The target was a DUF3489 domain-containing protein from Nitrobacteraceae: MPTSNRKPPRKTARKSRPAPKRSTKPALKAPPPVAPKKPVTLKTPDAAVSKQDRVLDMLRAPSGTTIATIMKATEWQQHSVRGFFAGVVRKKLKLNLISDKVGGERRYRIGKPAGSR

The starting design was an 83-residue minibinder: GKSEKELEKMFEKVAEEVLKLAKKDKKSAISIAKKYVKNREDFDLFFLKLFKKINKSGDPVGAKLFNELYDILEEEFYNEDNN

Folding the sequences together gives this model.
């Protein structure tokens, strides 16, 4: 007998479980938890522009906002919020800022565009 | 008619006069504001100019008058039933 009966090599090294642990991505979760494309600056250098954008977002909400809520978010005084309404929202941006009273409180929101040039 | 630039100059002077009267004769200040503000465009210009002057001076009496005038005139020009 020349030598032992050599077994055929088994190269079938299958991954023992190709299985299912594909943890990728069926996620519907909001990808936004990572908002950090930009360099880290939590204190944006143009804070005034950021406050104006926040106010505009609040005014675009379906229920709108109040002057008191804007004052808290921006640390602006009441007359400053109203100045922003007149000077920036209505005059500069030409947005249709409307209001109505709900429960004795005046709420402001941006309505349908007037289409003014 | 008046250009937007001419209206801005006018309302700058109106706002200045209103602030001069804010401490001495609030009723005259209100009357002047009502005399000149006739529509929504006037409203927006007047309050923009008034705000800029108050912001520059830090005048707390002016800021109080601003809010009183805004309450009065907003009801007149930005009430949905008005226009």

The site comprised a helical stretch of the target, Q78 to K91, and neighbouring strands bearing S99, K101, R106 and Y108. Binder helices 3 and 4 lay against this basic surface, with F51, I54, A63 and F66 gathered around target H79. All structures and effects on binding here were computed, not measured. Each trial mutated the best binder so far, called the reference.

Trial 1 made E4K/F43N/F66Y, and my guess from the modelling was that it greatly weakened binding. In helix 1, K4 lost the salt bridge E4 had made with target K91, and N43 gave up a faint touch on target R90. Y66 still packed against target H79 and R82. Charge reversal and the added hydroxyl were both plausible costs.

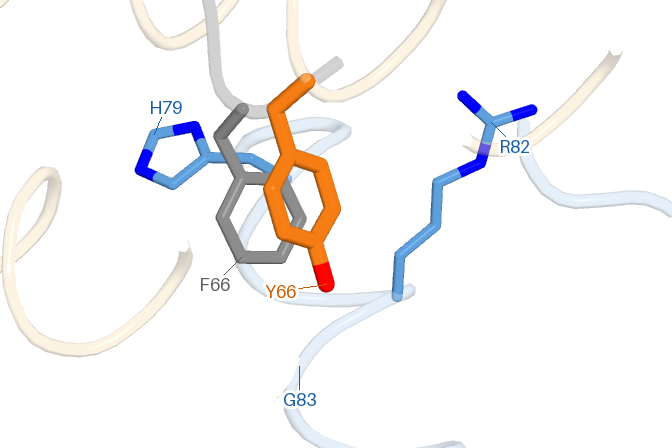
F66Y beside target H79, R82 and G83, with the old side chain gray, the new one orange and target residues blue. Throughout, dashed lines are the polar contacts of just the one model drawn; a bond that most other predictions lack is treated as absent in the text.

In simulations of trial 2, F51Y/N55D/A63I bound about as favorably as the reference, which stayed. Y51 covered target H79, S80 and G83 as the phenylalanine had, I63 met target H79 as the alanine had, and position 55 remained out of contact. There seemed to be room for larger side chains here.

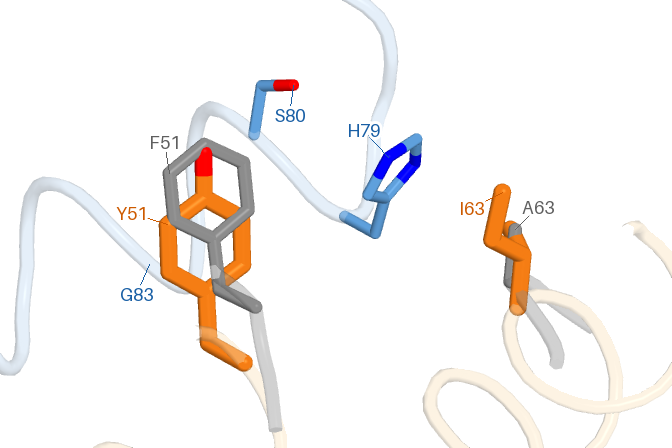
F51Y and A63I with target H79, S80 and G83.

All told, trial 3's D44E/F47W/N67H was predicted to bind far more weakly. No reliable pose emerged, so the new contacts were unknown. D44 had paired with target R90, F47 had grazed target A86, and N67 had hydrogen-bonded to target R82 while packing against Q78 and H79. Each replacement was larger, so crowding was one possibility.

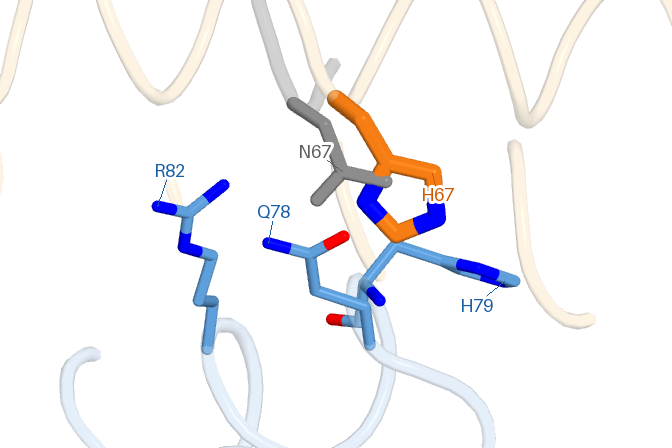
N67H overlaid on the reference pose, with target Q78, H79 and R82.

Computationally, trial 4's A63I/Y70F/D71E bound more favorably and became the reference. In helix 4, I63 and F70 kept their predecessors' packing on target H79 and R82, respectively. E71 retained the salt bridge to target R82 and now packed against it too, plausibly thanks to its extra methylene. Binder N67 traded a backbone hydrogen bond with target R82 for a hydrogen bond to Q78. A63I had appeared in a neutral trial, which pointed toward the other mutations without proving it.

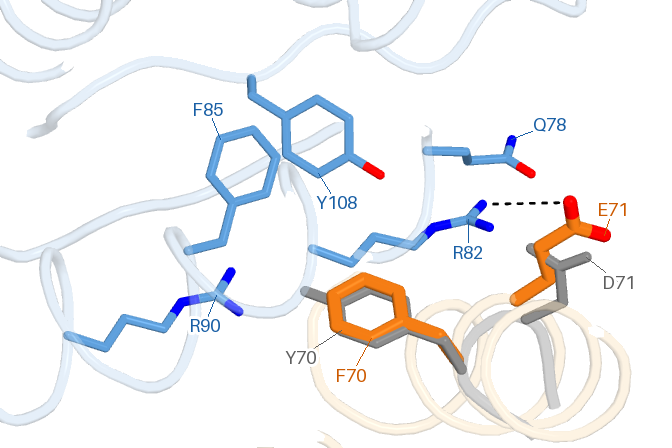
Y70F and D71E with target Q78, R82, F85, R90 and Y108.

For trial 5, L48E/I63L/F66L, my reading of the prediction was much weaker binding. E48 kept the leucine's packing and added a salt bridge to target K91, and L63 still met target H79. However, L66 no longer held target H79 or R82, and binder I54 also slipped off H79. I suspected that leucine could not fill the space of the aromatic ring.

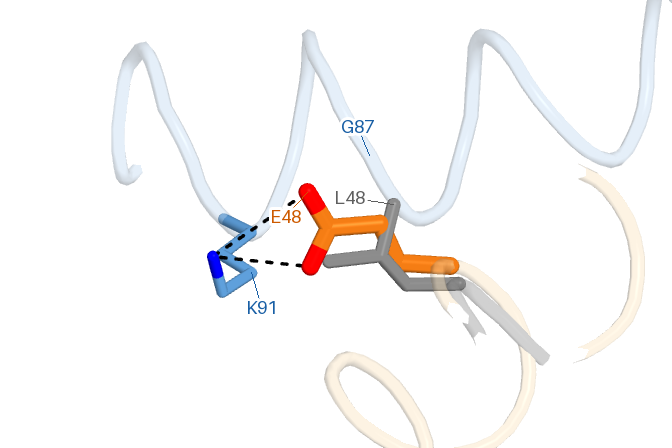
L48E with target G87 and K91.

In trial 6, L45I/L48S/L65F simulated about as well as the reference and was not kept. The small S48 only grazed target G87 and K91, where leucine had packed, while I45 settled against K91 and binder E8 formed a salt bridge with it. Position 65 stayed out of contact. The gains may have offset the lost packing.

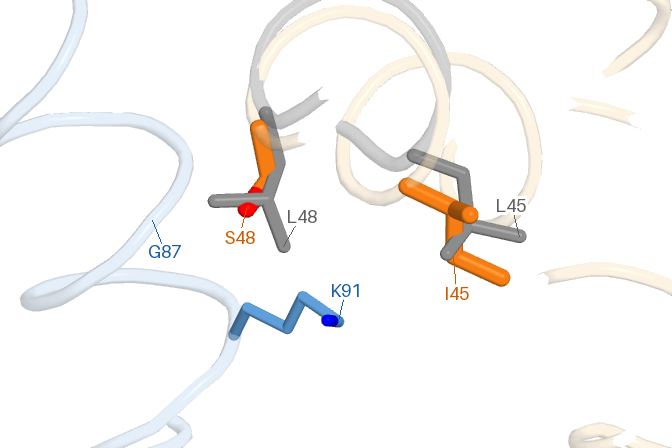
L48S and L45I with target G87 and K91.

Overall, trial 7's E8A/L45E/E74Q was predicted to bind much like the reference, which stood. Position 8 made no steady contact, and E45 turned a faint touch on target K91 into a salt bridge. Q74 lost the glutamate's salt bridge to target R106 and hydrogen bond to Y108, but still packed on both and hydrogen-bonded to target R90 and S99. A neutral polar group of the same length apparently sufficed.

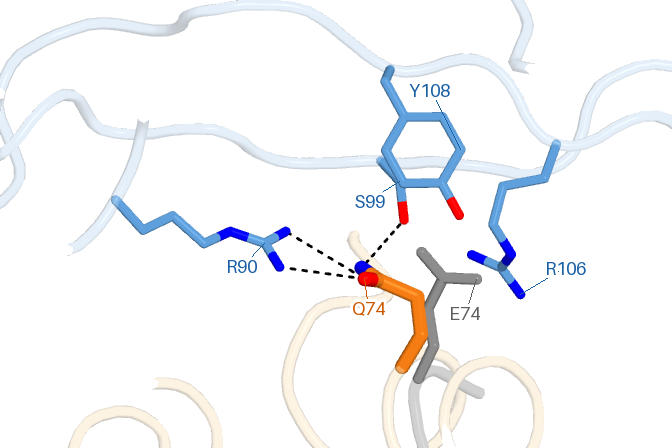
E74Q with target R90, S99, R106 and Y108.

By computation, trial 8's N67T/F70R/E74D bound far less favorably. Its placement was too uncertain to read contacts. R70 put a positive charge where phenylalanine had packed on target R82, T67 removed the amide that bonded to target Q78 and R82, and D74 shortened the reach toward target R106 and Y108. Any of these could have hurt.

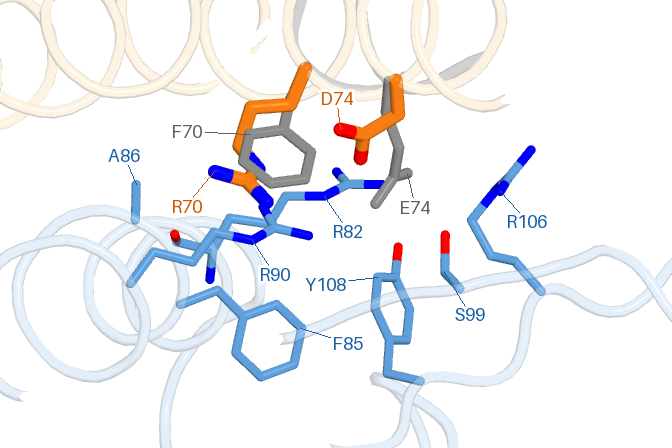
E74D and F70R overlaid on the reference pose, with target R82, F85, A86, R90, S99, R106 and Y108.

Trial 9 made E74K/E80Y, and my expectation from the model was far weaker binding. Again there was no trustworthy pose. E74 had paired with target R106, which lysine would likely repel. E80, in the binder's C-terminal loop, had packed on target I98 and made a backbone hydrogen bond with S99, an arrangement tyrosine might also have disturbed.

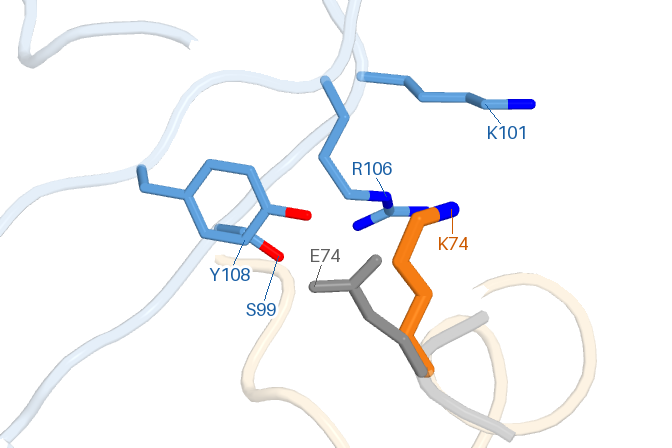
E74K overlaid on the reference pose, with target S99, K101, R106 and Y108.

When trial 10's N67Q/E74I was simulated, it bound much less favorably and had no dependable pose. Q67 lengthened the amide side chain that had fitted against target Q78, H79 and R82, while I74 could not hydrogen-bond to target Y108. With trials 7 to 9, this suggested that position 74 needed a long, polar, non-basic side chain, though it never changed alone.

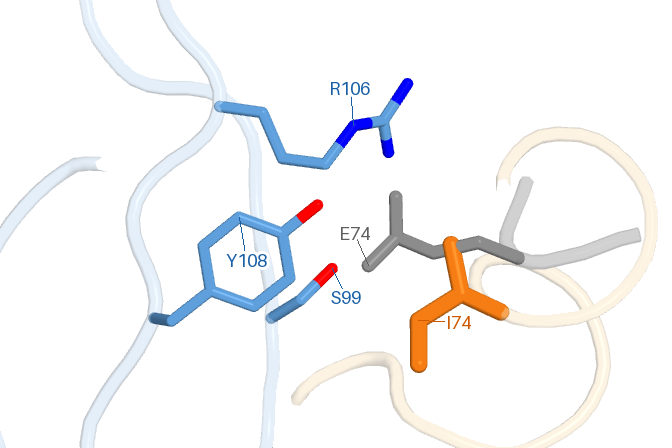
E74I with target S99, R106 and Y108.

On balance, trial 11's K13R/E75L was predicted to bind more strongly, and it became the reference. Position 13, in helix 1, made no steady contact before or after. L75 gave up the glutamate's salt bridges to target K101 and R106 and merely brushed R106, and binder E74 lost its bridge to R106 too. The contacts did not explain the gain. Perhaps these charge pairs had not repaid the cost of shedding water.

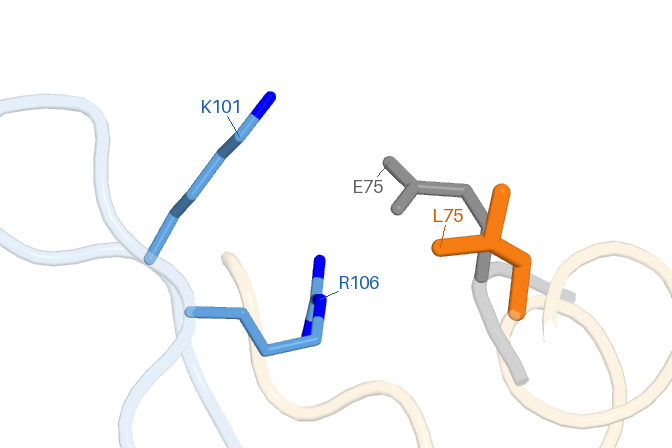
E75L with target K101 and R106.

Computationally, trial 12's L48S/L75D bound less favorably than the reference. S48 again loosened the packing on target G87 and K91. D75 restored salt bridges to target K101 and R106, and binder E74 regained its own to R106. Since L48S had been tolerated in trial 6, I leaned toward the aspartate as the cost.

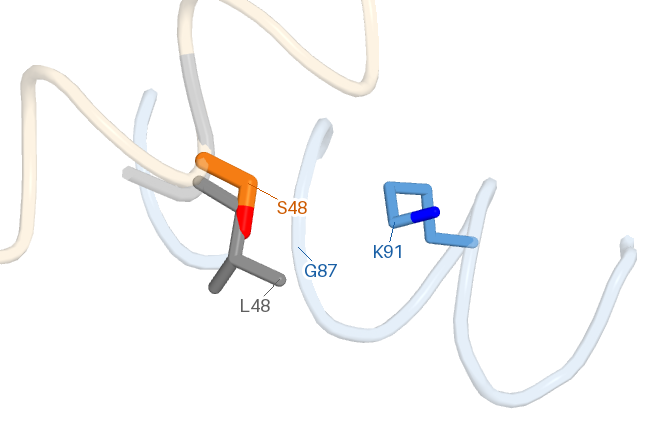
L48S with target G87 and K91.

For trial 13, F70N/E80R/D81W, my guess from the calculations was a large loss of binding. N70 hydrogen-bonded to target R82, but binder N67 lost its hydrogen bond to that arginine and E71 its packing. R80 kept the backbone bond to target S99 but left I98. W81 spread over target I98, S99, D100, R107 and R109, giving up the aspartate's bonds to R106 and the K101 backbone. That broader contact apparently could not make up for the losses.

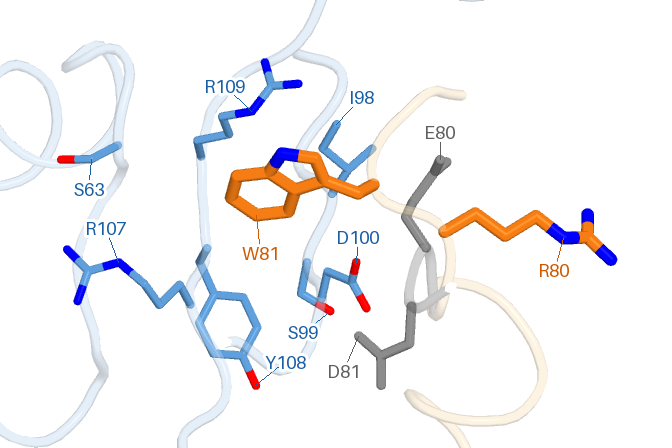
D81W and E80R, with the earlier binder overlaid on the new pose, near target I98, S99, D100, R107 and R109.

Simulations of trial 14 had K49E/L75D binding less favorably than the reference. Position 49, in helix 3, had no steady target contact either way. D75 formed a salt bridge with target R106, which leucine had only brushed, and binder E74 paired with R106 again. This strengthened my suspicion that an acid at 75 was unhelpful despite the complementary charge.

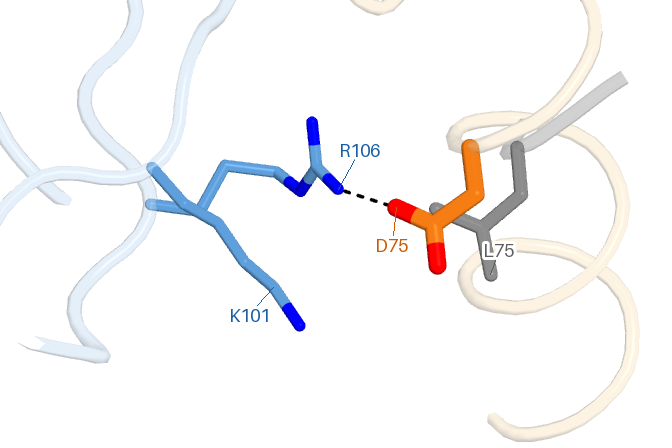
L75D with target K101 and R106.

All told, trial 15's E41R/N83Q left predicted binding about the same and was not adopted. Neither binder position, one in helix 3 and the other at the C-terminus, held the target before or after, which probably explained why even a charge reversal mattered little.

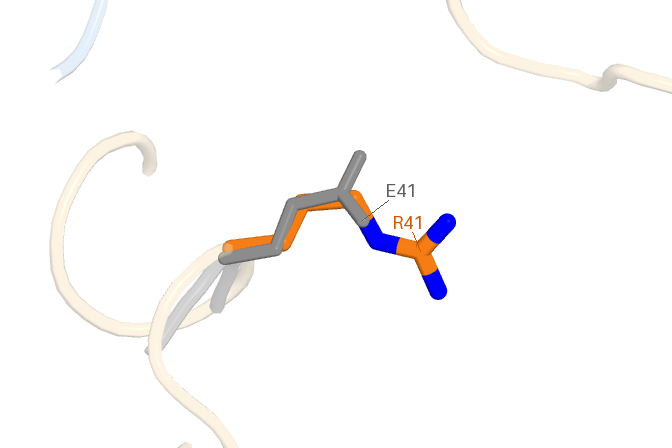
E41R, with no target residue close enough to be drawn.

In the calculations for trial 16, D44A/L75D bound far less favorably. D75 again paired with target R106, while A44 packed on target K91 instead of R90, where the aspartate had rested. The drop exceeded those of the other L75D variants, suggesting that D44 mattered, perhaps by placing negative charge near these basic residues.

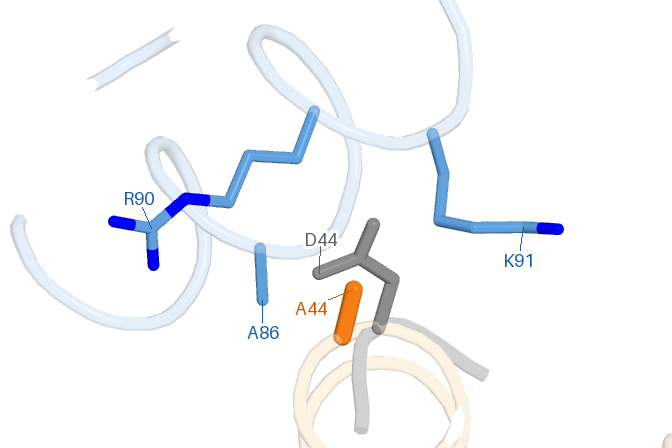
D44A with target A86, R90 and K91.

The best design came from trial 11 and carried K13R/A63I/Y70F/D71E/E75L. It had a confidently modelled interface and was predicted to bind better than the start: GKSEKELEKMFERVAEEVLKLAKKDKKSAISIAKKYVKNREDFDLFFLKLFKKINKSGDPVGIKLFNELFEILELEFYNEDNN

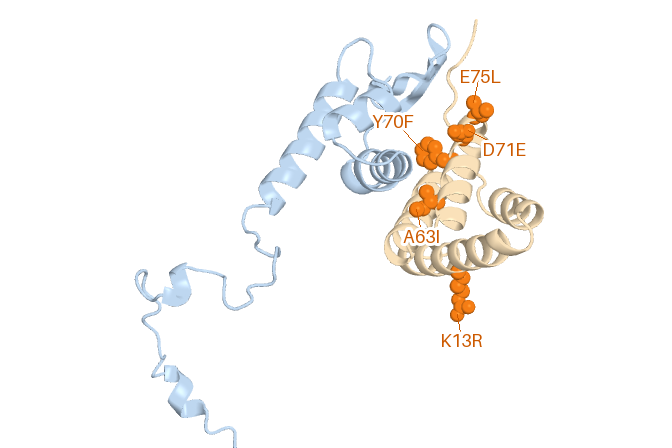
The whole final complex, with the target pale blue, the binder pale orange and side chains that differ from the start as orange spheres.

The predictions favored a nonpolar cradle for target H79, built from binder F51, I54, I63 and F66, with phenylalanine preferred at 66 and tyrosine tolerated at 51. Around target R82 they favored a compact amide at 67, an aromatic ring at 70 and glutamate at 71. Binder D44 and Y78 lay against target R90, with the more forgiving L45 and L48 at target K91. Along the target's strands, the models favored glutamate or glutamine at 74 near Y108, and keeping E80 and D81 at S99, K101 and R106.

They argued against basic residues at 70 or 74, replacing N67 or D44, and choosing an acid over leucine at 75. Because mutations always came in groups, these preferences remained inferences, but extra salt bridges to this basic target did not by themselves promise better predicted binding.